Redesigning a minibinder for a retinol dehydrogenase protein

The binder covered a mixed surface on its target, a retinol dehydrogenase protein from Pseudomonadota. The site comprised a helical stretch bearing both charged and hydrophobic side chains, neighboring loops, and the last helix and tail of the chain. All structures and effects on binding described here were computed, not measured.

Target sequence: MNTEQNKQTVIDFFDQMSNGNVEGFVNLYHEGGAVWTSGDTLISGTQKKAEIVEFAGRIYEAFPDGIKFKIISMTAEDDRVAVEAESEGMHVSGVMYQNFYHFLFIFKNGKVLLLKEYMDTEKVTDILCGGQRPVL

Starting binder, 91 residues: MKSMSLREFNALVRRLEREGASDEEIVEVAKELARRYLLPEEARELIAKIDAAAERGKGEPSKPDPFGGSYAMNILRSAYKIIAEAVRARQ

Co-folded model of the target and the binder:
Amino acid sequence: MNTEQNKQTVIDFFDQMSNGNVEGFVNLYHEGGAVWTSGDTLISGTQKKAEIVEFAGRIYEAFPDGIKFKIISMTAEDDRVAVEAESEGMHVSGVMYQNFYHFLFIFKNGKVLLLKEYMDTEKVTDILCGGQRPVL
Amino acid sequence: MKSMSLREFNALVRRLEREGASDEEIVEVAKELARRYLLPEEARELIAKIDAAAERGKGEPSKPDPFGGSYAMNILRSAYKIIAEAVRARQ
Repeated sequence: MNTEQNKQTVIDFFDQMSNGNVEGFVNLYHEGGAVWTSGDTLISGTQKKAEIVEFAGRIYEAFPDGIKFKIISMTAEDDRVAVEAESEGMHVSGVMYQNFYHFLFIFKNGKVLLLKEYMDTEKVTDILCGGQRPVL
Repeated sequence: MKSMSLREFNALVRRLEREGASDEEIVEVAKELARRYLLPEEARELIAKIDAAAERGKGEPSKPDPFGGSYAMNILRSAYKIIAEAVRARQ
């Protein structure tokens, strides 16, 4: 395992996300890669690599001036990088969105096989999802 | 039978948005998906929940939010998730 390379990939990933470069960070996913978002919100669940582009498009529609991510710390071992991060961006509704995250990156052959995203889901519901929960 | 893929579902949602589909049309799409992909008893149960949710959501204002959207869109997304899970569980 090359933990220093994996940490650099995480840095590149968040730089691409903060710059709205969707193809840039999607290309860091393994062919079979996916992102999983915790909780029972409207956006929770798994998005495979092919679906991440549309999901990201919705995110940048929600933040027309961008959303910036800041890495607070990283811990790497074997094929994993655990990340504490925060983000902020002006939501299209006019409310500032700020959240605190734990991201677990799981790598295969230098690419992201699985990204697990954990954060304050009350802020996700209230700000990203317009106060709506799944209704069924 | 396979459910509609998430990619196909996302394209359907974008089409409904582009066409300016009404809340009633969006709710009907959710019911059509249930009829198409679920066993008859499952479809009847989900459609009843869809109708009840649509009734509760009448008059709810839309919010400027790509994920929350209208109450009808919430119904459609919630229904798709239930349908996809039910189809997957059969396999």

Helix 1 of the binder lay against target E51, E54 and R58. A binder loop placed F67 among target I43, F55, R58, I59 and C129, while binder helix 4 followed the target's tail from Q132 to L136. Each trial changed the best binder so far, called the template, and was compared with it.

Trial 1. In simulations of the complex, the K63->Y/S78->Q variant was predicted to bind about as favorably as the template. Binder Y63 rested against target G130, as the lysine had. Q78 kept the serine's contacts with target V135 and L136, reached L42 and P134, and added a hydrogen bond to the L136 backbone. Binder R14 lost some packing, however, and with no net gain the template was kept.

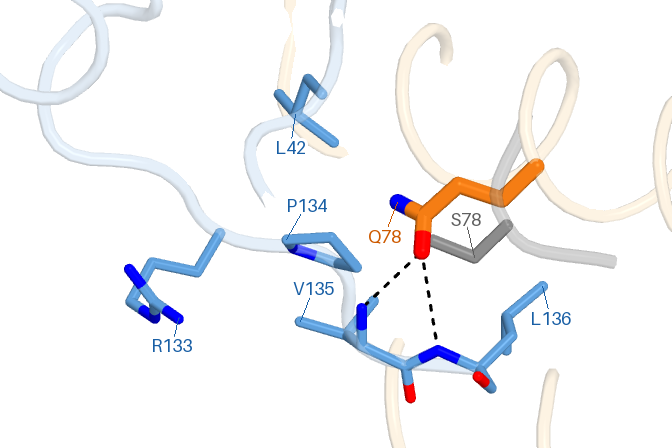
S78->Q beside target L42 and R133 to L136, with the old side chain in gray, the new one in orange and target residues in blue. Each close-up shows one of several predicted models, with close polar atoms joined by dashes; the discussion ignores those that don't recur across predictions.

Trial 2. With K63->Y alone, predicted binding deteriorated sharply relative to the template. The lysine had touched target G130, but the variant could not be placed reliably on the target. Comparison with trial 1 suggested that the tyrosine was a liability in this loop and that binder Q78 had offset it.

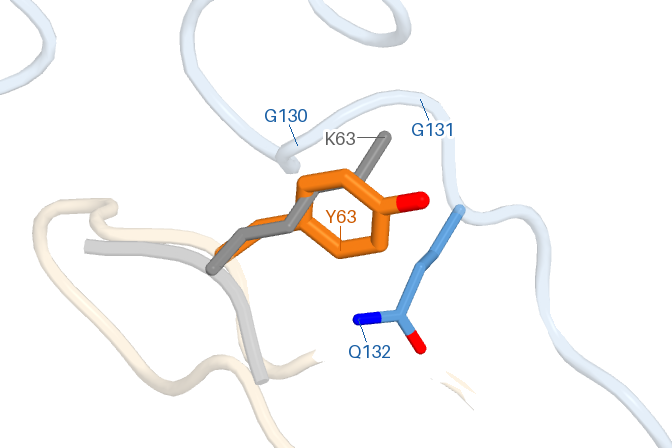
K63->Y, with the variant laid onto the earlier design's pose, near target G130, G131 and Q132.

Trial 3. Modelling of E17->Y/P64->L indicated severely impaired binding. Binder E17 had formed a salt bridge with target R58, and P64 had rested on target S93. No dependable arrangement of the complex emerged. Loss of the charge pair or of proline's restraint on the loop could have been responsible, and neither change was kept.

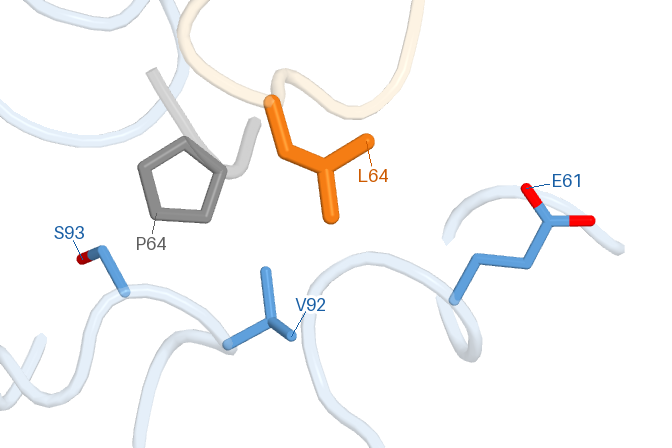
P64->L with target E61, V92 and S93.

Trial 4. For the G68->P/S70->D variant, predicted affinity fell far below that of the template. The backbone of binder G68 had hydrogen-bonded to target Q132, which binder S70 only grazed. The variant's position was uncertain. Proline lacks an amide hydrogen and cannot adopt many of glycine's conformations, so it may have distorted the loop, although the new aspartate could also have contributed.

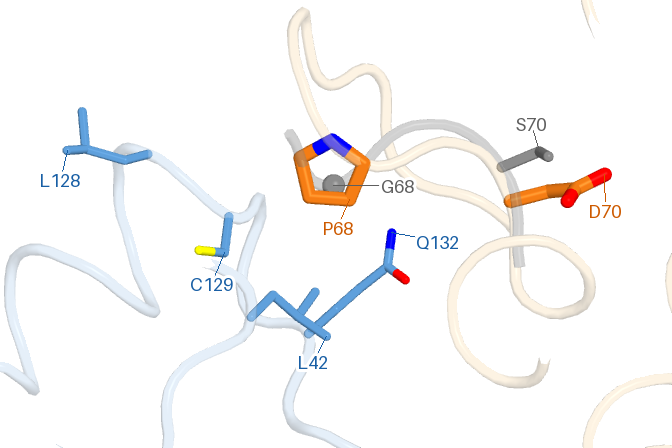
G68->P/S70->D with target L42, L128, C129 and Q132.

Trial 5. The L6->S/K63->F/D65->P variant was predicted to bind less favorably than the template. Binder L6 had packed against target E51, while K63 and D65 had met the target's L128 to G130 segment. The changes removed hydrophobic bulk from helix 1 and charges from the loop, but without a trustworthy model of the complex the loss could not be traced to any one of them.

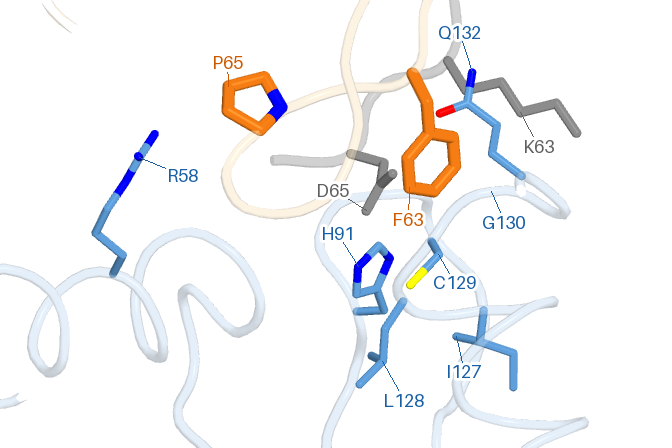
K63->F/D65->P with target R58, H91, I127 to G130 and Q132.

Trial 6. With E17->K/P64->G/N74->Q, computed binding deteriorated greatly, and the binder had no well-defined placement. Binder N74 had hydrogen-bonded to target Q132 and to the backbone of R133 and V135, a geometry that a longer amide might not reproduce. The other changes put a positive charge where binder E17 had paired with target R58 and probably loosened the loop, so each was a plausible cause.

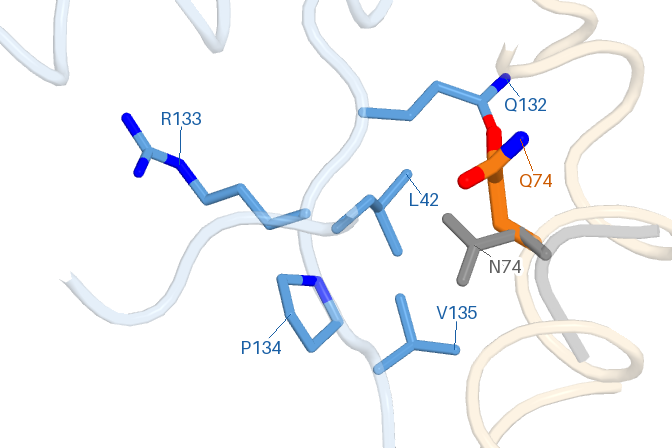
N74->Q beside target L42 and Q132 to V135.

Trial 7. The model for P64->H/N74->V indicated greatly impaired binding. Valine has no side-chain group that could replace the hydrogen bonds from binder N74 to the target's tail, and histidine removed the rigid proline next to target S93. Either loss might have mattered, but the complex was too uncertain to show new contacts. The starting design remained the template.

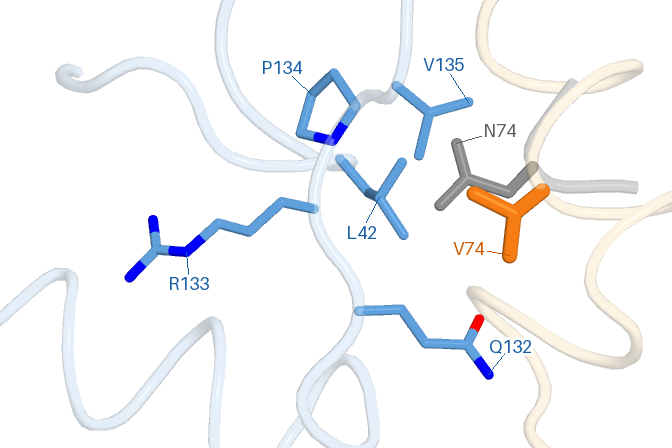
N74->V beside target L42 and Q132 to V135.

Trial 8. For the S78->Q variant, predicted affinity rose relative to the template. Serine had hydrogen-bonded to the backbone of target V135 and touched L136. Glutamine did both, also bonded to the L136 backbone, and packed against target L42 and P134. Its longer reach and amide group apparently suited the tail's exposed backbone, even though binder R14 lost its salt bridge to target E54. This variant became the template.

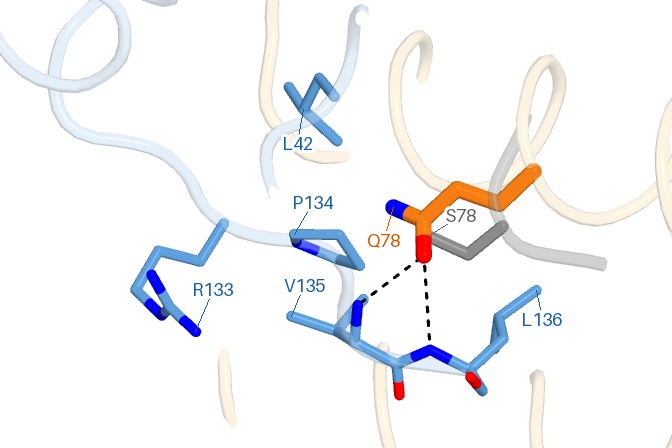
S78->Q with target L42, R133, P134, V135 and L136.

Trial 9. In simulations, the S3->T/K63->Y/D65->S variant was predicted to bind about as favorably as the new template. Binder position 3 made no lasting contact before or after. Where K63 had touched only target G130, Y63 also lay against H91, S93, I127 and C129, hydrogen-bonding to S93 and the I127 backbone. Binder S65 exchanged the aspartate's packing for hydrogen bonds to target H91 and the L128 backbone. These richer contacts did not explain the level result, and the changes were not retained.

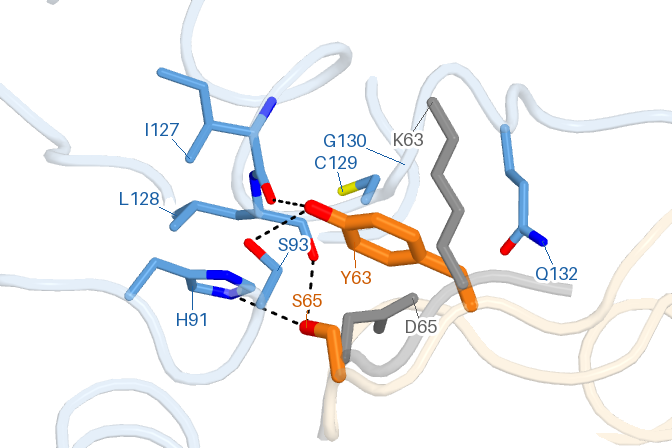
K63->Y/D65->S with target H91, S93, I127 to G130 and Q132.

Trial 10. With K63->Y/D65->E, predicted binding deteriorated relative to the template. Binder E65 formed a salt bridge with target R58 but gave up the aspartate's packing against L128 and C129. Y63 touched only target G130 and Q132. Set beside trial 9, this suggested that the tyrosine needed a small neighbor at position 65 to settle against target H91 and S93.

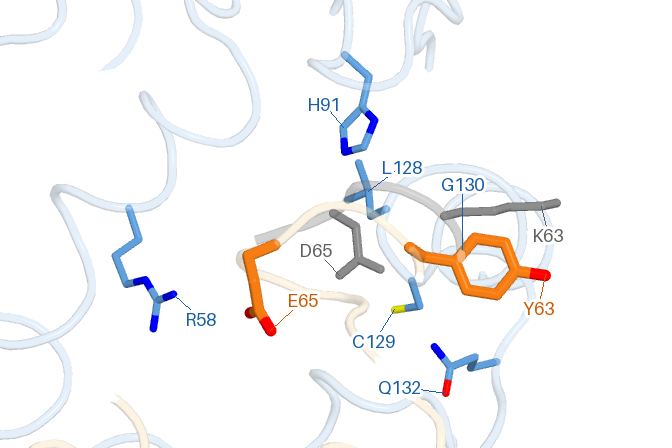
K63->Y/D65->E with target R58, H91, L128 to G130 and Q132.

Trial 11. Modelling of P64->V/N74->F showed severely impaired binding, with no reliable placement of the binder. In the template, P64 only brushed target H91 and S93, and N74 hydrogen-bonded to target Q132. A phenyl ring could not supply that bond and may have crowded the tail, but its effect was not separable from loss of the proline.

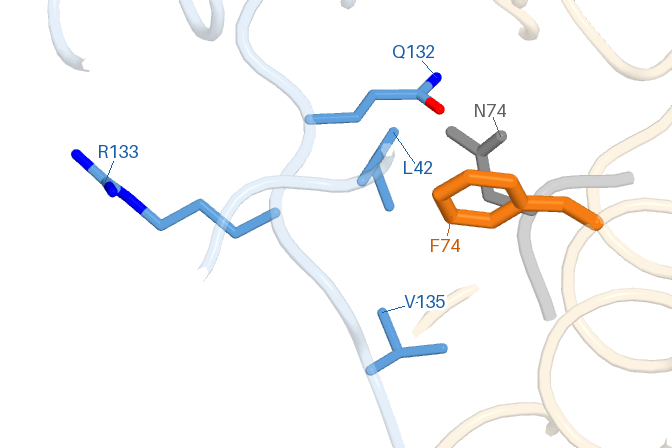
N74->F beside target L42, Q132, R133 and V135.

Trial 12. For the L6->F/K63->Y/D65->S variant, predicted affinity rose. Binder Y63 and S65 rebuilt the network of trial 9 around target H91, S93, I127 and L128. F6 lay against target E51 and E54, as leucine had, while binder R14 and E17 gained salt bridges to target E61 and R58, respectively. The larger ring may have seated helix 1 better, although this variant also differed from that of trial 9 at position 3. All three changes entered the template.

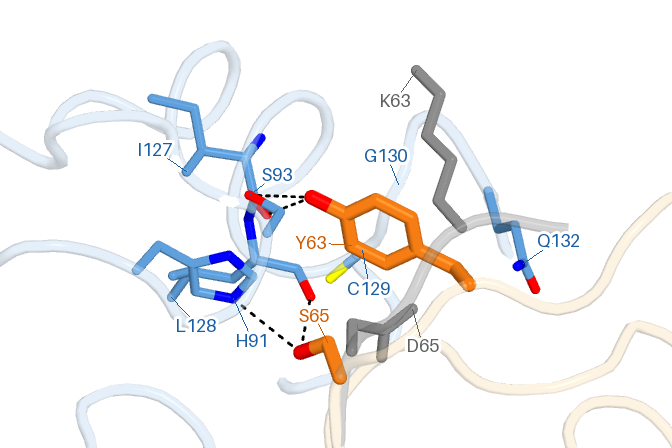
K63->Y/D65->S among target H91, S93, I127 to G130 and Q132.

Trial 13. From simulations, the S65->E/Q78->S variant was expected to bind far less favorably than the template. Binder E65 lost the serine's hydrogen bonds and only skimmed target R58 and V92, and binder Y63 left target H91 and S93. S78 still touched target L136 but lacked glutamine's bonds to the tail backbone. Both regions appeared weakened, consistent with trials 8 and 10.

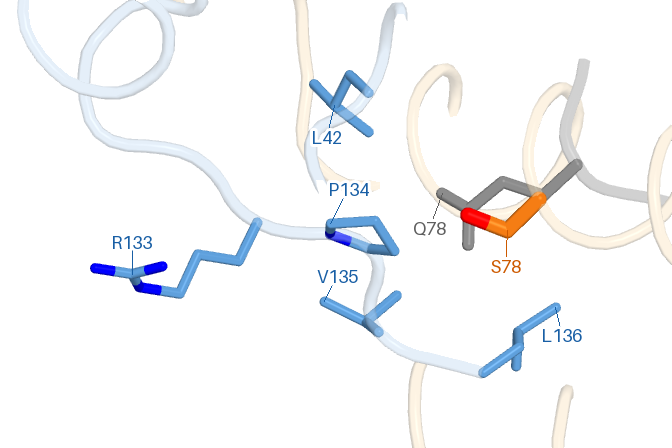
Q78->S beside target L42 and R133 to L136.

Trial 14. With K49->R/E60->R, computed binding improved. Binder K49 had scarcely reached target L136, whereas R49 packed against it and hydrogen-bonded to its backbone, a role well suited to the guanidinium group. Position 60 made no persistent contact in either form. R49 thus offered the visible explanation, but a longer-range effect of the charge reversal could not be excluded. Both changes were carried forward.

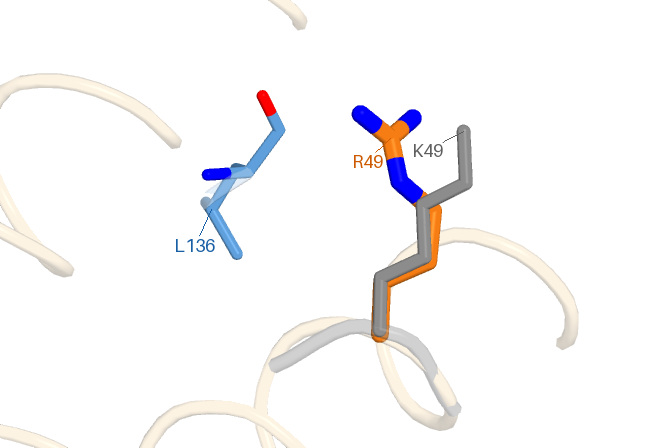
K49->R beside target L136.

Trial 15. The model for P66->H/N74->Y indicated greatly impaired binding and gave no dependable structure of the complex. Binder P66 had fitted against target R58, E61 and A62, while N74 had touched target L42 and bonded to Q132. Larger aromatic side chains may have been hard to accommodate at either site.

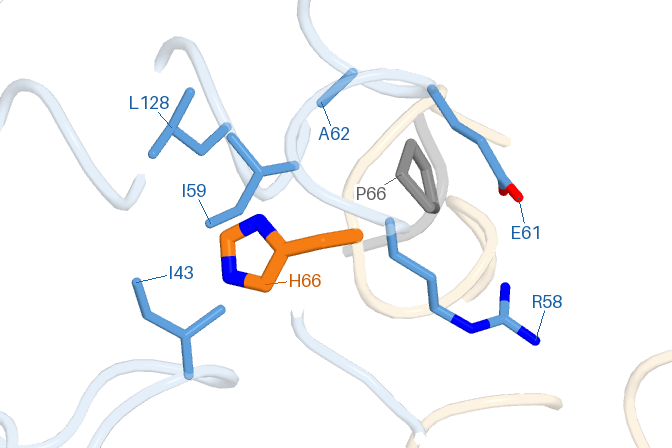
P66->H with target I43, R58, I59, E61, A62 and L128.

Trial 16. For the E85->A variant, predicted affinity stayed about level. Neither glutamate nor alanine at this position in binder helix 4 made sustained contact with the target, so the charge appeared dispensable for binding. The template was left as it was.

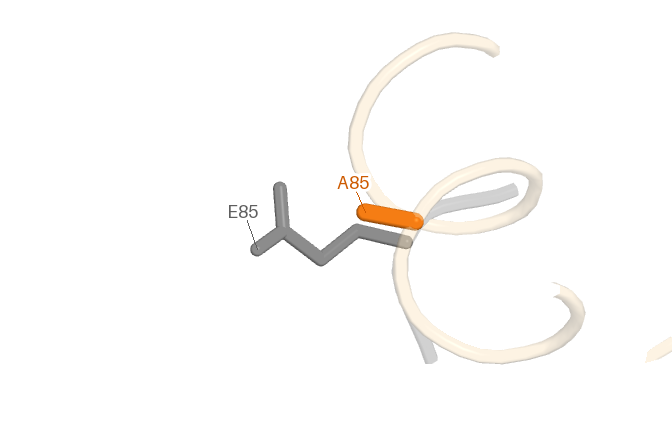
E85->A, with no target residue close enough to be drawn.

Trial 17. In simulations, the P64->K/F67->R variant was predicted to bind far less favorably than the template. Binder F67 had nestled among target I43, F55, R58, A62 and L128. Of these, R67 kept only I43 and turned toward target Q47, hydrogen-bonding to both. Binder K64 traded the proline's contact with target S93 for packing against V92 and a backbone hydrogen bond to H91. The new polar contacts probably could not repay the emptying of a largely hydrophobic pocket, though losing the proline may have added to the cost.

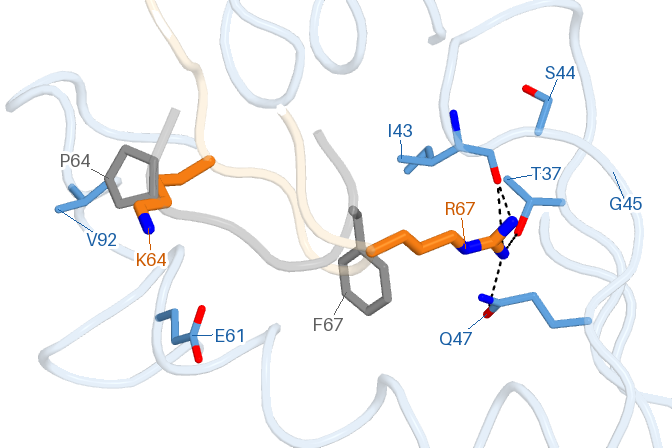
P64->K/F67->R, with the old binder laid onto the new pose, near target I43, S44, Q47, E61 and V92.

Trial 18. With R77->L, predicted binding deteriorated. Binder R77 had sat close to target R58, an apparently repulsive pairing, and leucine removed it without making a stable contact of its own. In the binder loop, Y63 lost its packing against target H91 and I127, and S65 its bond to H91. The arginine may therefore have helped to position the loop indirectly, and it was retained.

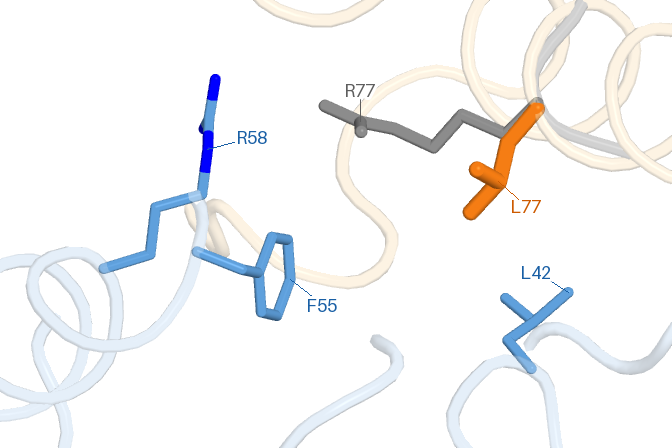
R77->L with target L42, F55 and R58.

Trial 19. Modelling of A86->E showed essentially unaltered binding. This position in binder helix 4 had no lasting contact with the target before or after, which probably explained why an added charge was tolerated. The change was not adopted.

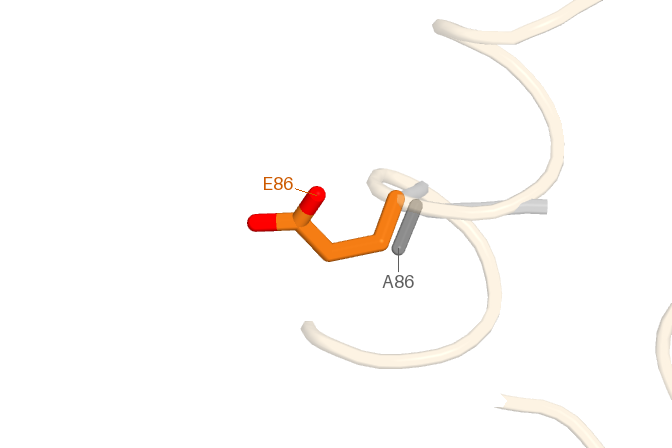
A86->E, with no target residue near enough to be shown.

The best design was that of trial 14, which carried L6->F/K49->R/E60->R/K63->Y/D65->S/S78->Q. It was predicted to bind far better than the starting design, and its interface was modelled with confidence.

Final binder: MKSMSFREFNALVRRLEREGASDEEIVEVAKELARRYLLPEEARELIARIDAAAERGKGRPSYPSPFGGSYAMNILRQAYKIIAEAVRARQ

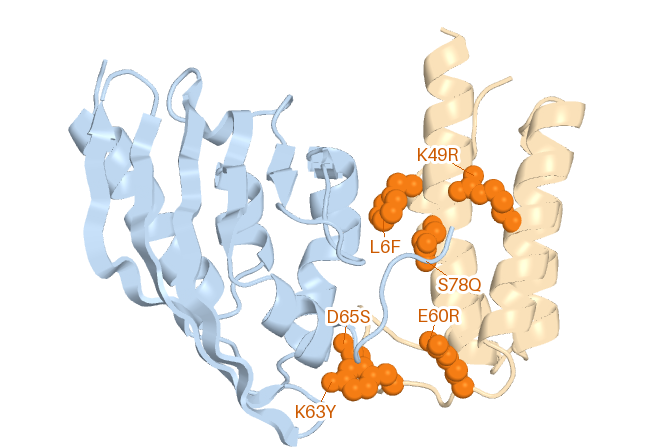
The whole final complex, with the target in pale blue, the binder in pale orange and side chains that differ from the start as orange spheres.

Taken together, the predictions favored a binder that held the backbone of the target's tail, at V135 and L136, with long hydrogen-bonding side chains. Glutamine at binder position 78 had the clearest support, since it helped on its own. Arginine at 49 added to that grip, although it was tested only alongside R60.

In the binder loop, the predictions favored tyrosine at 63 paired with a small, polar serine at 65, together engaging target H91, S93 and I127 to G130. That pair brought a gain only in the variant that also had phenylalanine at 6, which in the final complex lay against target E51, E54 and F55. Binder F67 supplied an aromatic ring for the pocket around target I43 and F55, and the charged binder residues R7, R14 and E17 complemented target E54, E61 and R58, respectively.

The predictions disfavored an acidic residue at binder position 65 alongside Y63, and leucine in place of R77, despite the like charge nearby. Every variant that replaced binder E17, P64, P66, F67, G68, S70 or N74 fared far worse, but always with another change present, so preserving the loop's prolines, glycine and phenylalanine and the short amide at 74 was a prudent inference rather than a proven need. The charge changes at binder positions 85 and 86, away from the interface, made little predicted difference.